The target is an EF-hand domain-containing protein from Nephilidae.

Target sequence: MAISKDRPKDLEDTFDIMCETNQSVDGKLSVANVKKWFRHAEVVGLATGINDKDVENAFTKVSKDKKSVDFEEFKKMVENLARSRKSDPNDLFAQLSLTVPPAVQEAIDSMKENVETL

Starting binder sequence: SKLKDLKKRLRNIIILIEKSPYESPKDVYKLQVRIFFALNELVVEKDKDKKKKLIKEIKDLLDDLKKYKDEFSEDDVEFLEEVEEVIKIFEN

Predicted complex (target, then binder):
Amino acid sequence: MAISKDRPKDLEDTFDIMCETNQSVDGKLSVANVKKWFRHAEVVGLATGINDKDVENAFTKVSKDKKSVDFEEFKKMVENLARSRKSDPNDLFAQLSLTVPPAVQEAIDSMKENVETL
Amino acid sequence: SKLKDLKKRLRNIIILIEKSPYESPKDVYKLQVRIFFALNELVVEKDKDKKKKLIKEIKDLLDDLKKYKDEFSEDDVEFLEEVEEVIKIFEN
């Protein structure tokens, strides 16, 4: 058993990263955080047929406080969305795990502009 | 020139942070992101005292990042080295 320390990030690791980049203090994401993530990962869009309302409805169904989701709630909402589309949840997990966090993309865009104007 | 060197290194850092979510362990990536956010602030900061605080913050984060050296990819090594060179430019 030779285990590489370079492991692909799974959905839970990605969720943790999203909490970090959104400056979450309680390990939870707001519906606004989730919608931004889903749009950036292209889970929301014309190609998927998933819109923001679908995301909001799935969020509300799993969120105990109706304002935020922890990882277990988040994973459940993703599973529910996949099943409503007759899709394998693992495809959505992978798609969500392969995205650059939106806040990082914003920082990348800002740095590119700053370098051009230095 | 220092400016040309700074621009080159910042462009390299952009390339590396774009690749890092796919290549770097979670804890390495989280530190790289915090460094990158602080570096973004530093590049546009005009106040000397705030610059000094940002440089110190980045140096502390680099020290934390070095604790993960045996988990680094080649790109993670390069990220560390590029940020260190950028900090040297801002200190001089």

All structures and outcomes here are computed: the interfaces are models, and their scores predict binding effects without measuring them.

The first mutant, Ile14→Met with Arg34→Lys, scores level with the starting design, which remains the current lead. In the binder's first helix, Met14 rests against target Met111 and Lys112 as isoleucine did. In the second helix, Lys34 forms a salt bridge to target Glu20, but binder Glu18 loses one to Lys112, so the changes may cancel.

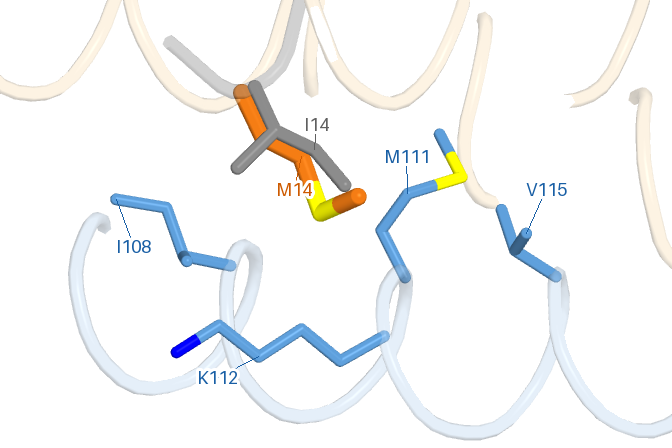
Ile14→Met near target Ile108, Met111, Lys112 and Val115, with the old side chain gray, the new one orange and target residues blue. Throughout, dashed lines are the polar contacts of just the one model drawn; only those that persist from model to model count as bonds in the text.

With Glu23→Phe and Tyr29→Gln, predicted affinity decreases. Neither side chain at 23 makes lasting contact. The Tyr29 ring lies against target Lys9, Ile17 and Pro101, whereas glutamine hydrogen-bonds to Lys9 and touches Ile17 but gives up Pro101. Binder Lys30 also loses its salt bridge to target Asp16. Removing the ring is a plausible cause, though the two mutations are not separated.

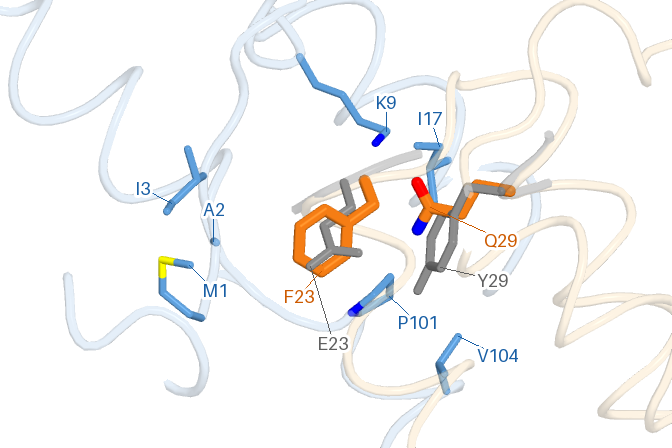
Tyr29→Gln and Glu23→Phe, with target residues including Lys9, Ile17, Pro101 and Val104.

Glu71→Trp, in the third helix, has a negative predicted effect. Glutamate touches target Lys5, while tryptophan finds no steady partner. An acidic side chain probably suits the neighboring lysine better than a bulky ring does.

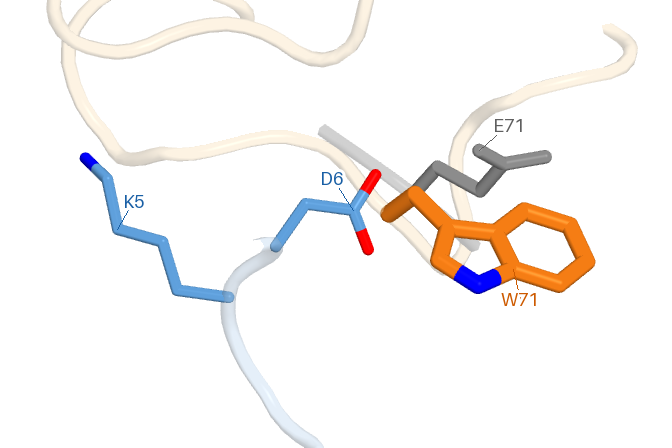
Glu71→Trp beside target Lys5 and Asp6.

The mutant combining Glu23→Pro and Phe37→Ala scores below the current lead. Phe37 covers a nonpolar patch of target Ala103, Val104 and Ala107 that alanine cannot reach. Pro23 makes no stable contact, but the adjacent Ser24 loses its backbone hydrogen bond to target Lys9. Either lost packing or a proline-constrained backbone could be responsible.

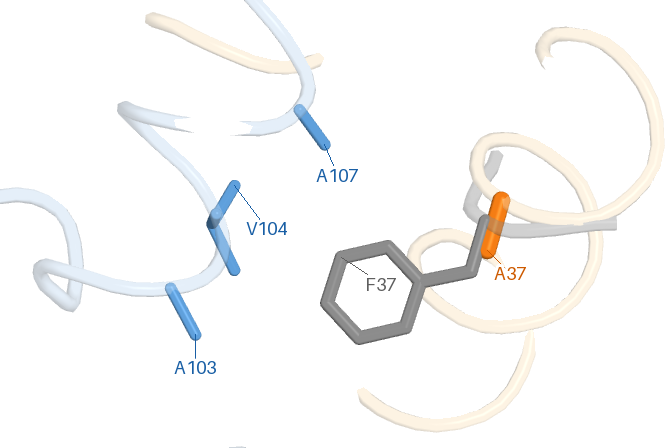
Phe37→Ala facing target Ala103, Val104 and Ala107.

Leu39→Ile leaves predicted affinity essentially unchanged. Isoleucine turns a glancing contact with target Met111 into a fuller one, while binder Glu18 slips off target Ile108. The starting design is kept.

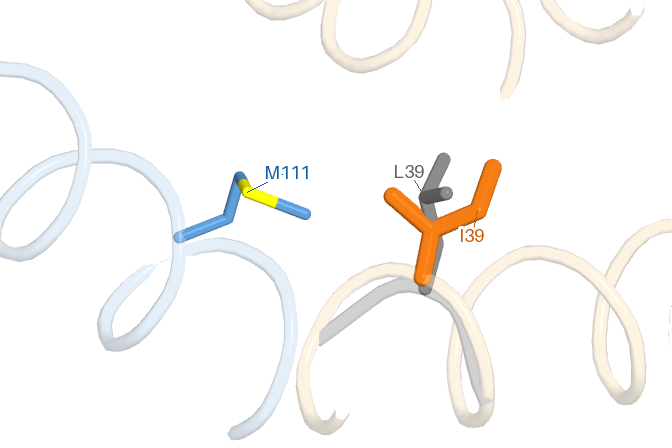
Leu39→Ile next to target Met111.

For Leu10→Thr with Tyr22→Met, the predicted effect is neutral. The smaller Thr10 still reaches target Met111 and Val115. Met22 keeps contact with target Leu98 but cannot donate tyrosine's hydrogen bond to its backbone, which suggests that this bond is dispensable.

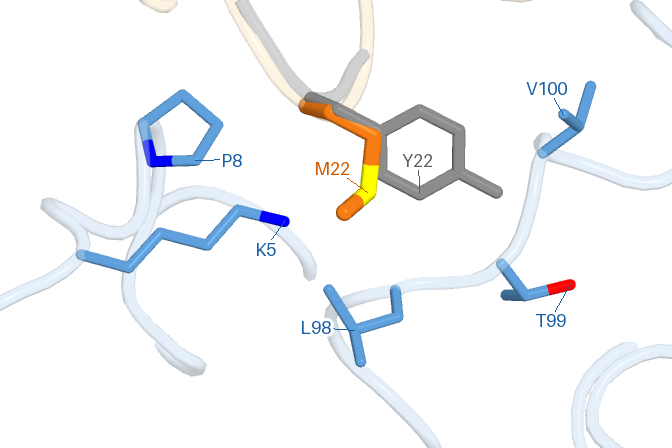
Tyr22→Met near target Leu98, Thr99 and Val100.

Pro21→Leu makes the modelled interaction stronger, and this mutant becomes the current lead. Near the end of the first helix, proline offers only a backbone hydrogen bond to target Lys9. Leucine keeps it and extends onto Val100 and Pro101 in a target loop. Burying this nonpolar surface apparently outweighs the contacts that binder Glu18 loses with Ile108 and Tyr29 with Pro101.

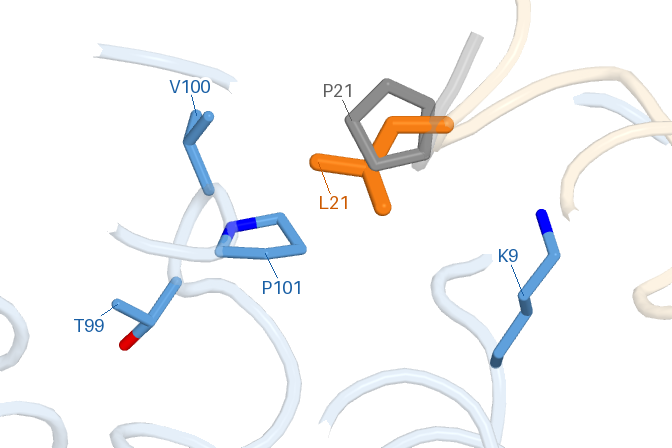
Pro21→Leu with target Lys9, Thr99, Val100 and Pro101.

Tyr22→Asn scores on a par with the new lead and is not retained. The hydrogen bond to the backbone of target Leu98 gives way to one between the main chains of Asn22 and target Arg7, and binder Ser20 loses its bond to Lys9. Again the tyrosine seems replaceable.

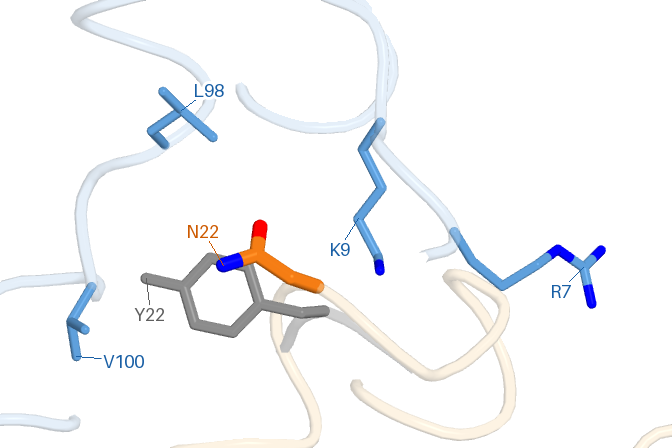
Tyr22→Asn among target Arg7, Lys9, Leu98 and Val100.

When Ser24→Tyr is paired with Arg34→Lys, predicted affinity decreases sharply. Lys34 preserves the salt bridge that arginine makes to target Glu20 in the current lead, so suspicion falls on position 24, in the loop between the first two helices. Serine's backbone bonds to target Lys9, whereas tyrosine only grazes Arg7 and Asp13. Binder Ser20 also lets go of Lys9, and Lys26 and Lys30 lose interactions with target Asp16. The large ring may unseat this whole region.

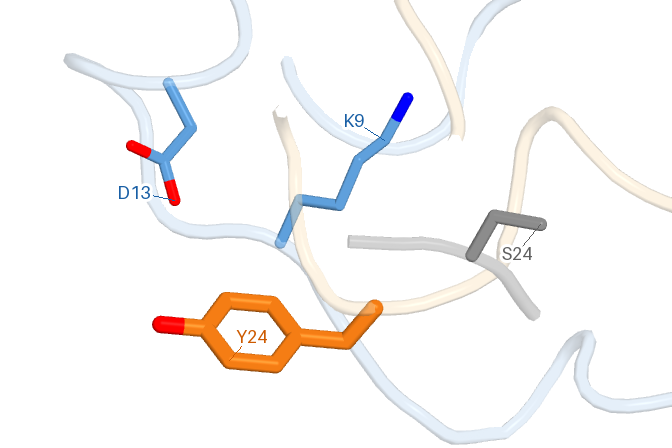
Ser24→Tyr beside target Lys9 and Asp13.

Val33→Ala with Phe37→Ala produces no appreciable change in the modelled interaction. Ala33 only brushes target Val104 and Thr21, and Ala37 leaves the nonpolar patch uncovered. Binder Tyr29 regains target Pro101, but two hydrogen bonds disappear elsewhere, so the contacts do not explain the tolerance. Phe37 appears inessential here, which cautions against blaming it alone for the earlier decrease.

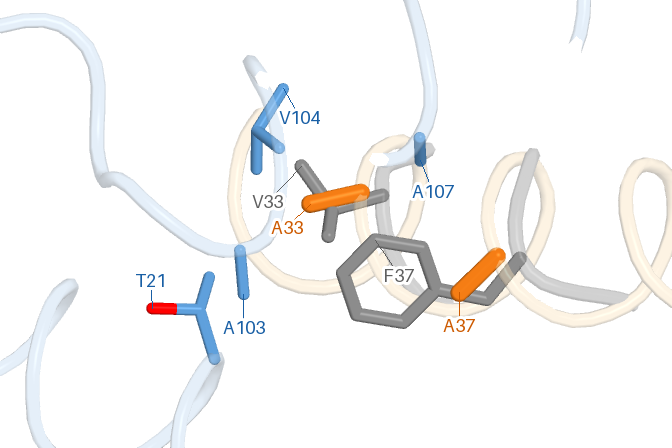
Phe37→Ala and Val33→Ala opposite target Thr21, Ala103, Val104 and Ala107.

The Lys7→Arg mutant ties with the current lead. Both long, basic side chains lie along target Val115 and Leu118 and hydrogen-bond to the Leu118 backbone. Arginine adds a bond to the Val115 backbone, without evident benefit.

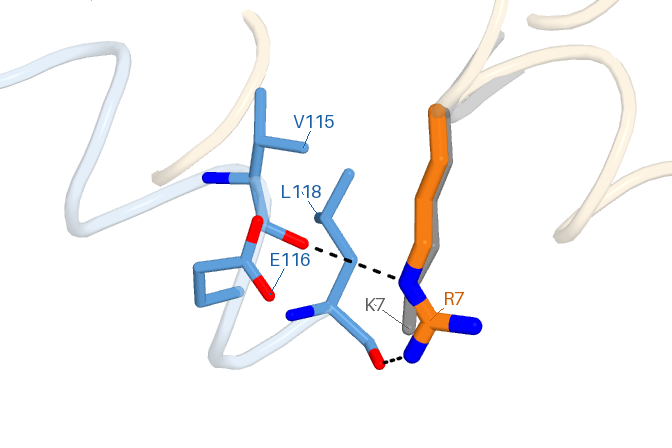
Lys7→Arg near target Val115, Glu116 and Leu118.

Predicted affinity holds steady with Leu3→Val and Tyr22→Leu. Valine, though shorter, still touches target Leu118. Like asparagine before it, Leu22 exchanges the bond to target Leu98 for a main-chain bond to Arg7, which needs no particular side-chain group.

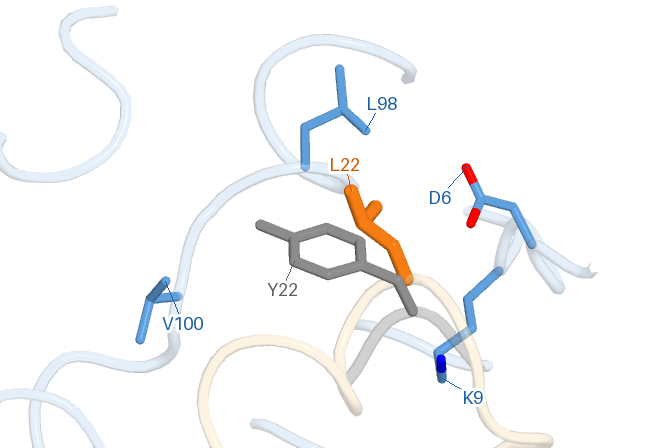
Tyr22→Leu with target Asp6, Lys9, Leu98 and Val100.

Ile17→Leu is likewise neutral in the prediction. Both isomers meet target Ile108, so nonpolar bulk may matter more here than branching. The current lead still carries only Pro21→Leu.

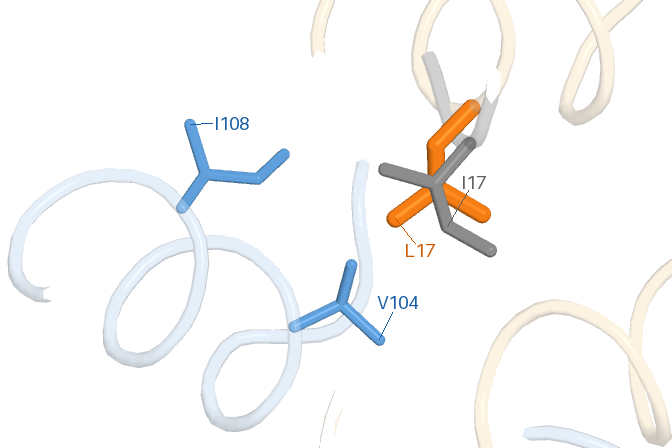
Ile17→Leu facing target Val104 and Ile108.

With Tyr29→Lys and Asn40→Leu, the modelled interaction gets much weaker. Lys29 retains contact with target Ile17. Asn40, however, hydrogen-bonds to target Ser110 and the backbones of Ala107 and Met111, and leucine touches the same residues without being able to bond to them. Binder residues 20, 21 and 24 also all lose their backbone bonds to target Lys9, perhaps because Tyr29 is replaced by a like charge near that lysine. Either mutation, or both, could account for the drop.

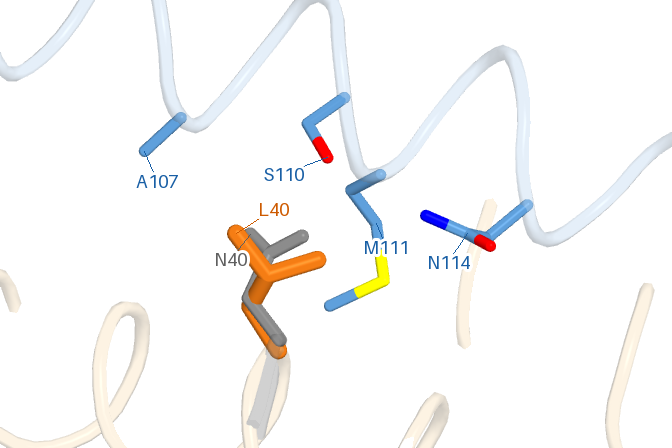
Asn40→Leu against target Ala107, Ser110, Met111 and Asn114.

The combination of Leu21→Phe and Val33→Ala scores above the current lead and replaces it. Phenylalanine keeps the backbone bond to target Lys9 and widens the contact from Val100 and Pro101 to include Leu98 and Thr99. Ala33 largely withdraws from target Val104, while binder Tyr22, Tyr29 and Phe37 gain contacts with target Val100, Pro101 and Thr21, respectively. The broader ring is the likelier contributor, but alanine may let the surfaces settle together, and neither mutation is tested alone.

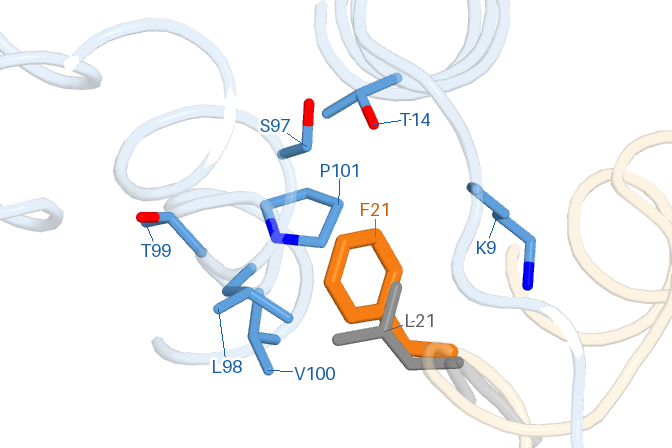
Leu21→Phe with target Lys9 and the stretch from Ser97 to Pro101.

The predicted effect of Lys26→Tyr is negative. At the start of the second helix, lysine forms salt bridges with target Asp13 and Asp16 and lies against Ile17. Tyrosine still touches Asp13 and Ile17 but makes neither bridge, and binder Ser24 loses its bond to target Lys9. This acidic patch appears to want a positive charge.

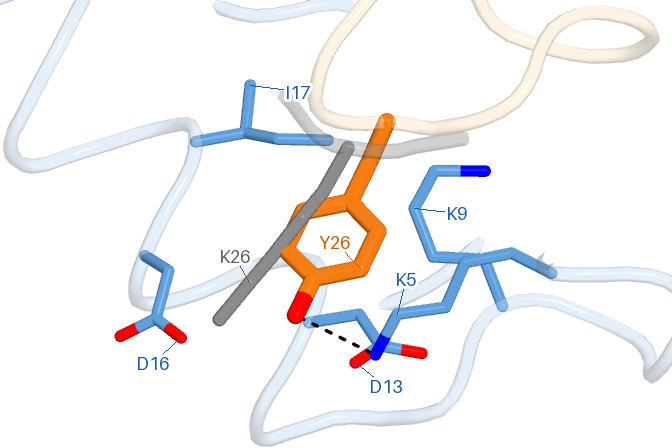
Lys26→Tyr near target Lys9, Asp13, Asp16 and Ile17.

Leu10→Met with Glu18→Gln scores about the same as the current lead and is set aside. Met10 maintains the contacts with target Met111 and Val115. Uncharged Gln18 trades the salt bridge with target Lys112 for contact with Ile108, and binder Asn40 loses its bond to the Ala107 backbone. Neither bond seems decisive.

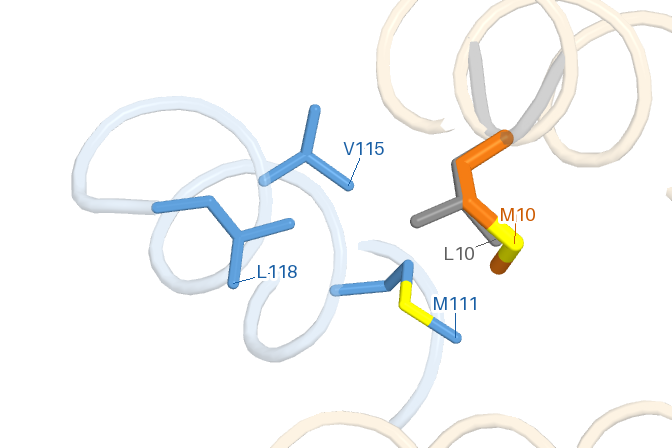
Leu10→Met beside target Met111, Val115 and Leu118.

The best design overall thus differs from the start by Pro21→Phe and Val33→Ala. It scores far above the starting design, and its interface is predicted with confidence.

Final binder sequence: SKLKDLKKRLRNIIILIEKSFYESPKDVYKLQARIFFALNELVVEKDKDKKKKLIKEIKDLLDDLKKYKDEFSEDDVEFLEEVEEVIKIFEN

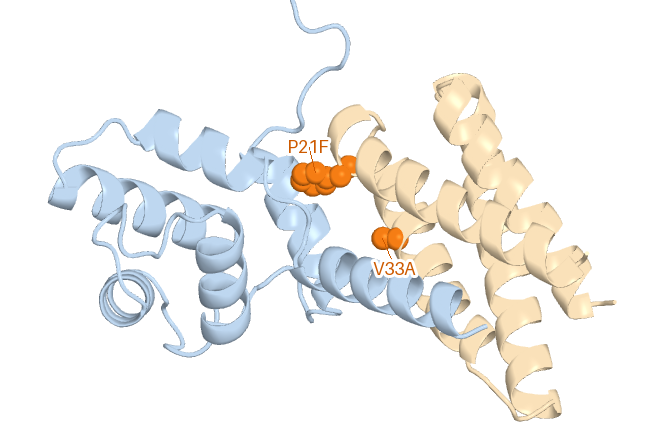
The final complex, with the target pale blue, the binder pale orange and the side chains that differ from the start as orange spheres.

For this target, the predictions favor a large nonpolar side chain at binder position 21, spread over the target loop from Leu98 to Pro101. They also favor a positive charge at 26 facing target Asp13 and Asp16, supported by basic residues at 30 and 34 near Asp16 and Glu20. Binder Ser24, Tyr29 and Asn40 are worth keeping, as is Glu71, although the evidence for the first three comes from double mutants. The backbone bonds to target Lys9 also deserve protection, since the bond from residue 24 is lost in both of the largest predicted decreases.

Binder positions 3, 7, 10, 14, 17, 36 and 43 line the mostly nonpolar target surface from Ala107 to Leu118. They suit hydrophobic or long side chains, and the modest substitutions tried there change little. Position 22 accepts varied chemistry, and 33 can be small. The changes to avoid are bulky rings at 24, 26 or 71 and, more tentatively, removing the ring at 29 or the hydrogen-bonding amide at 40.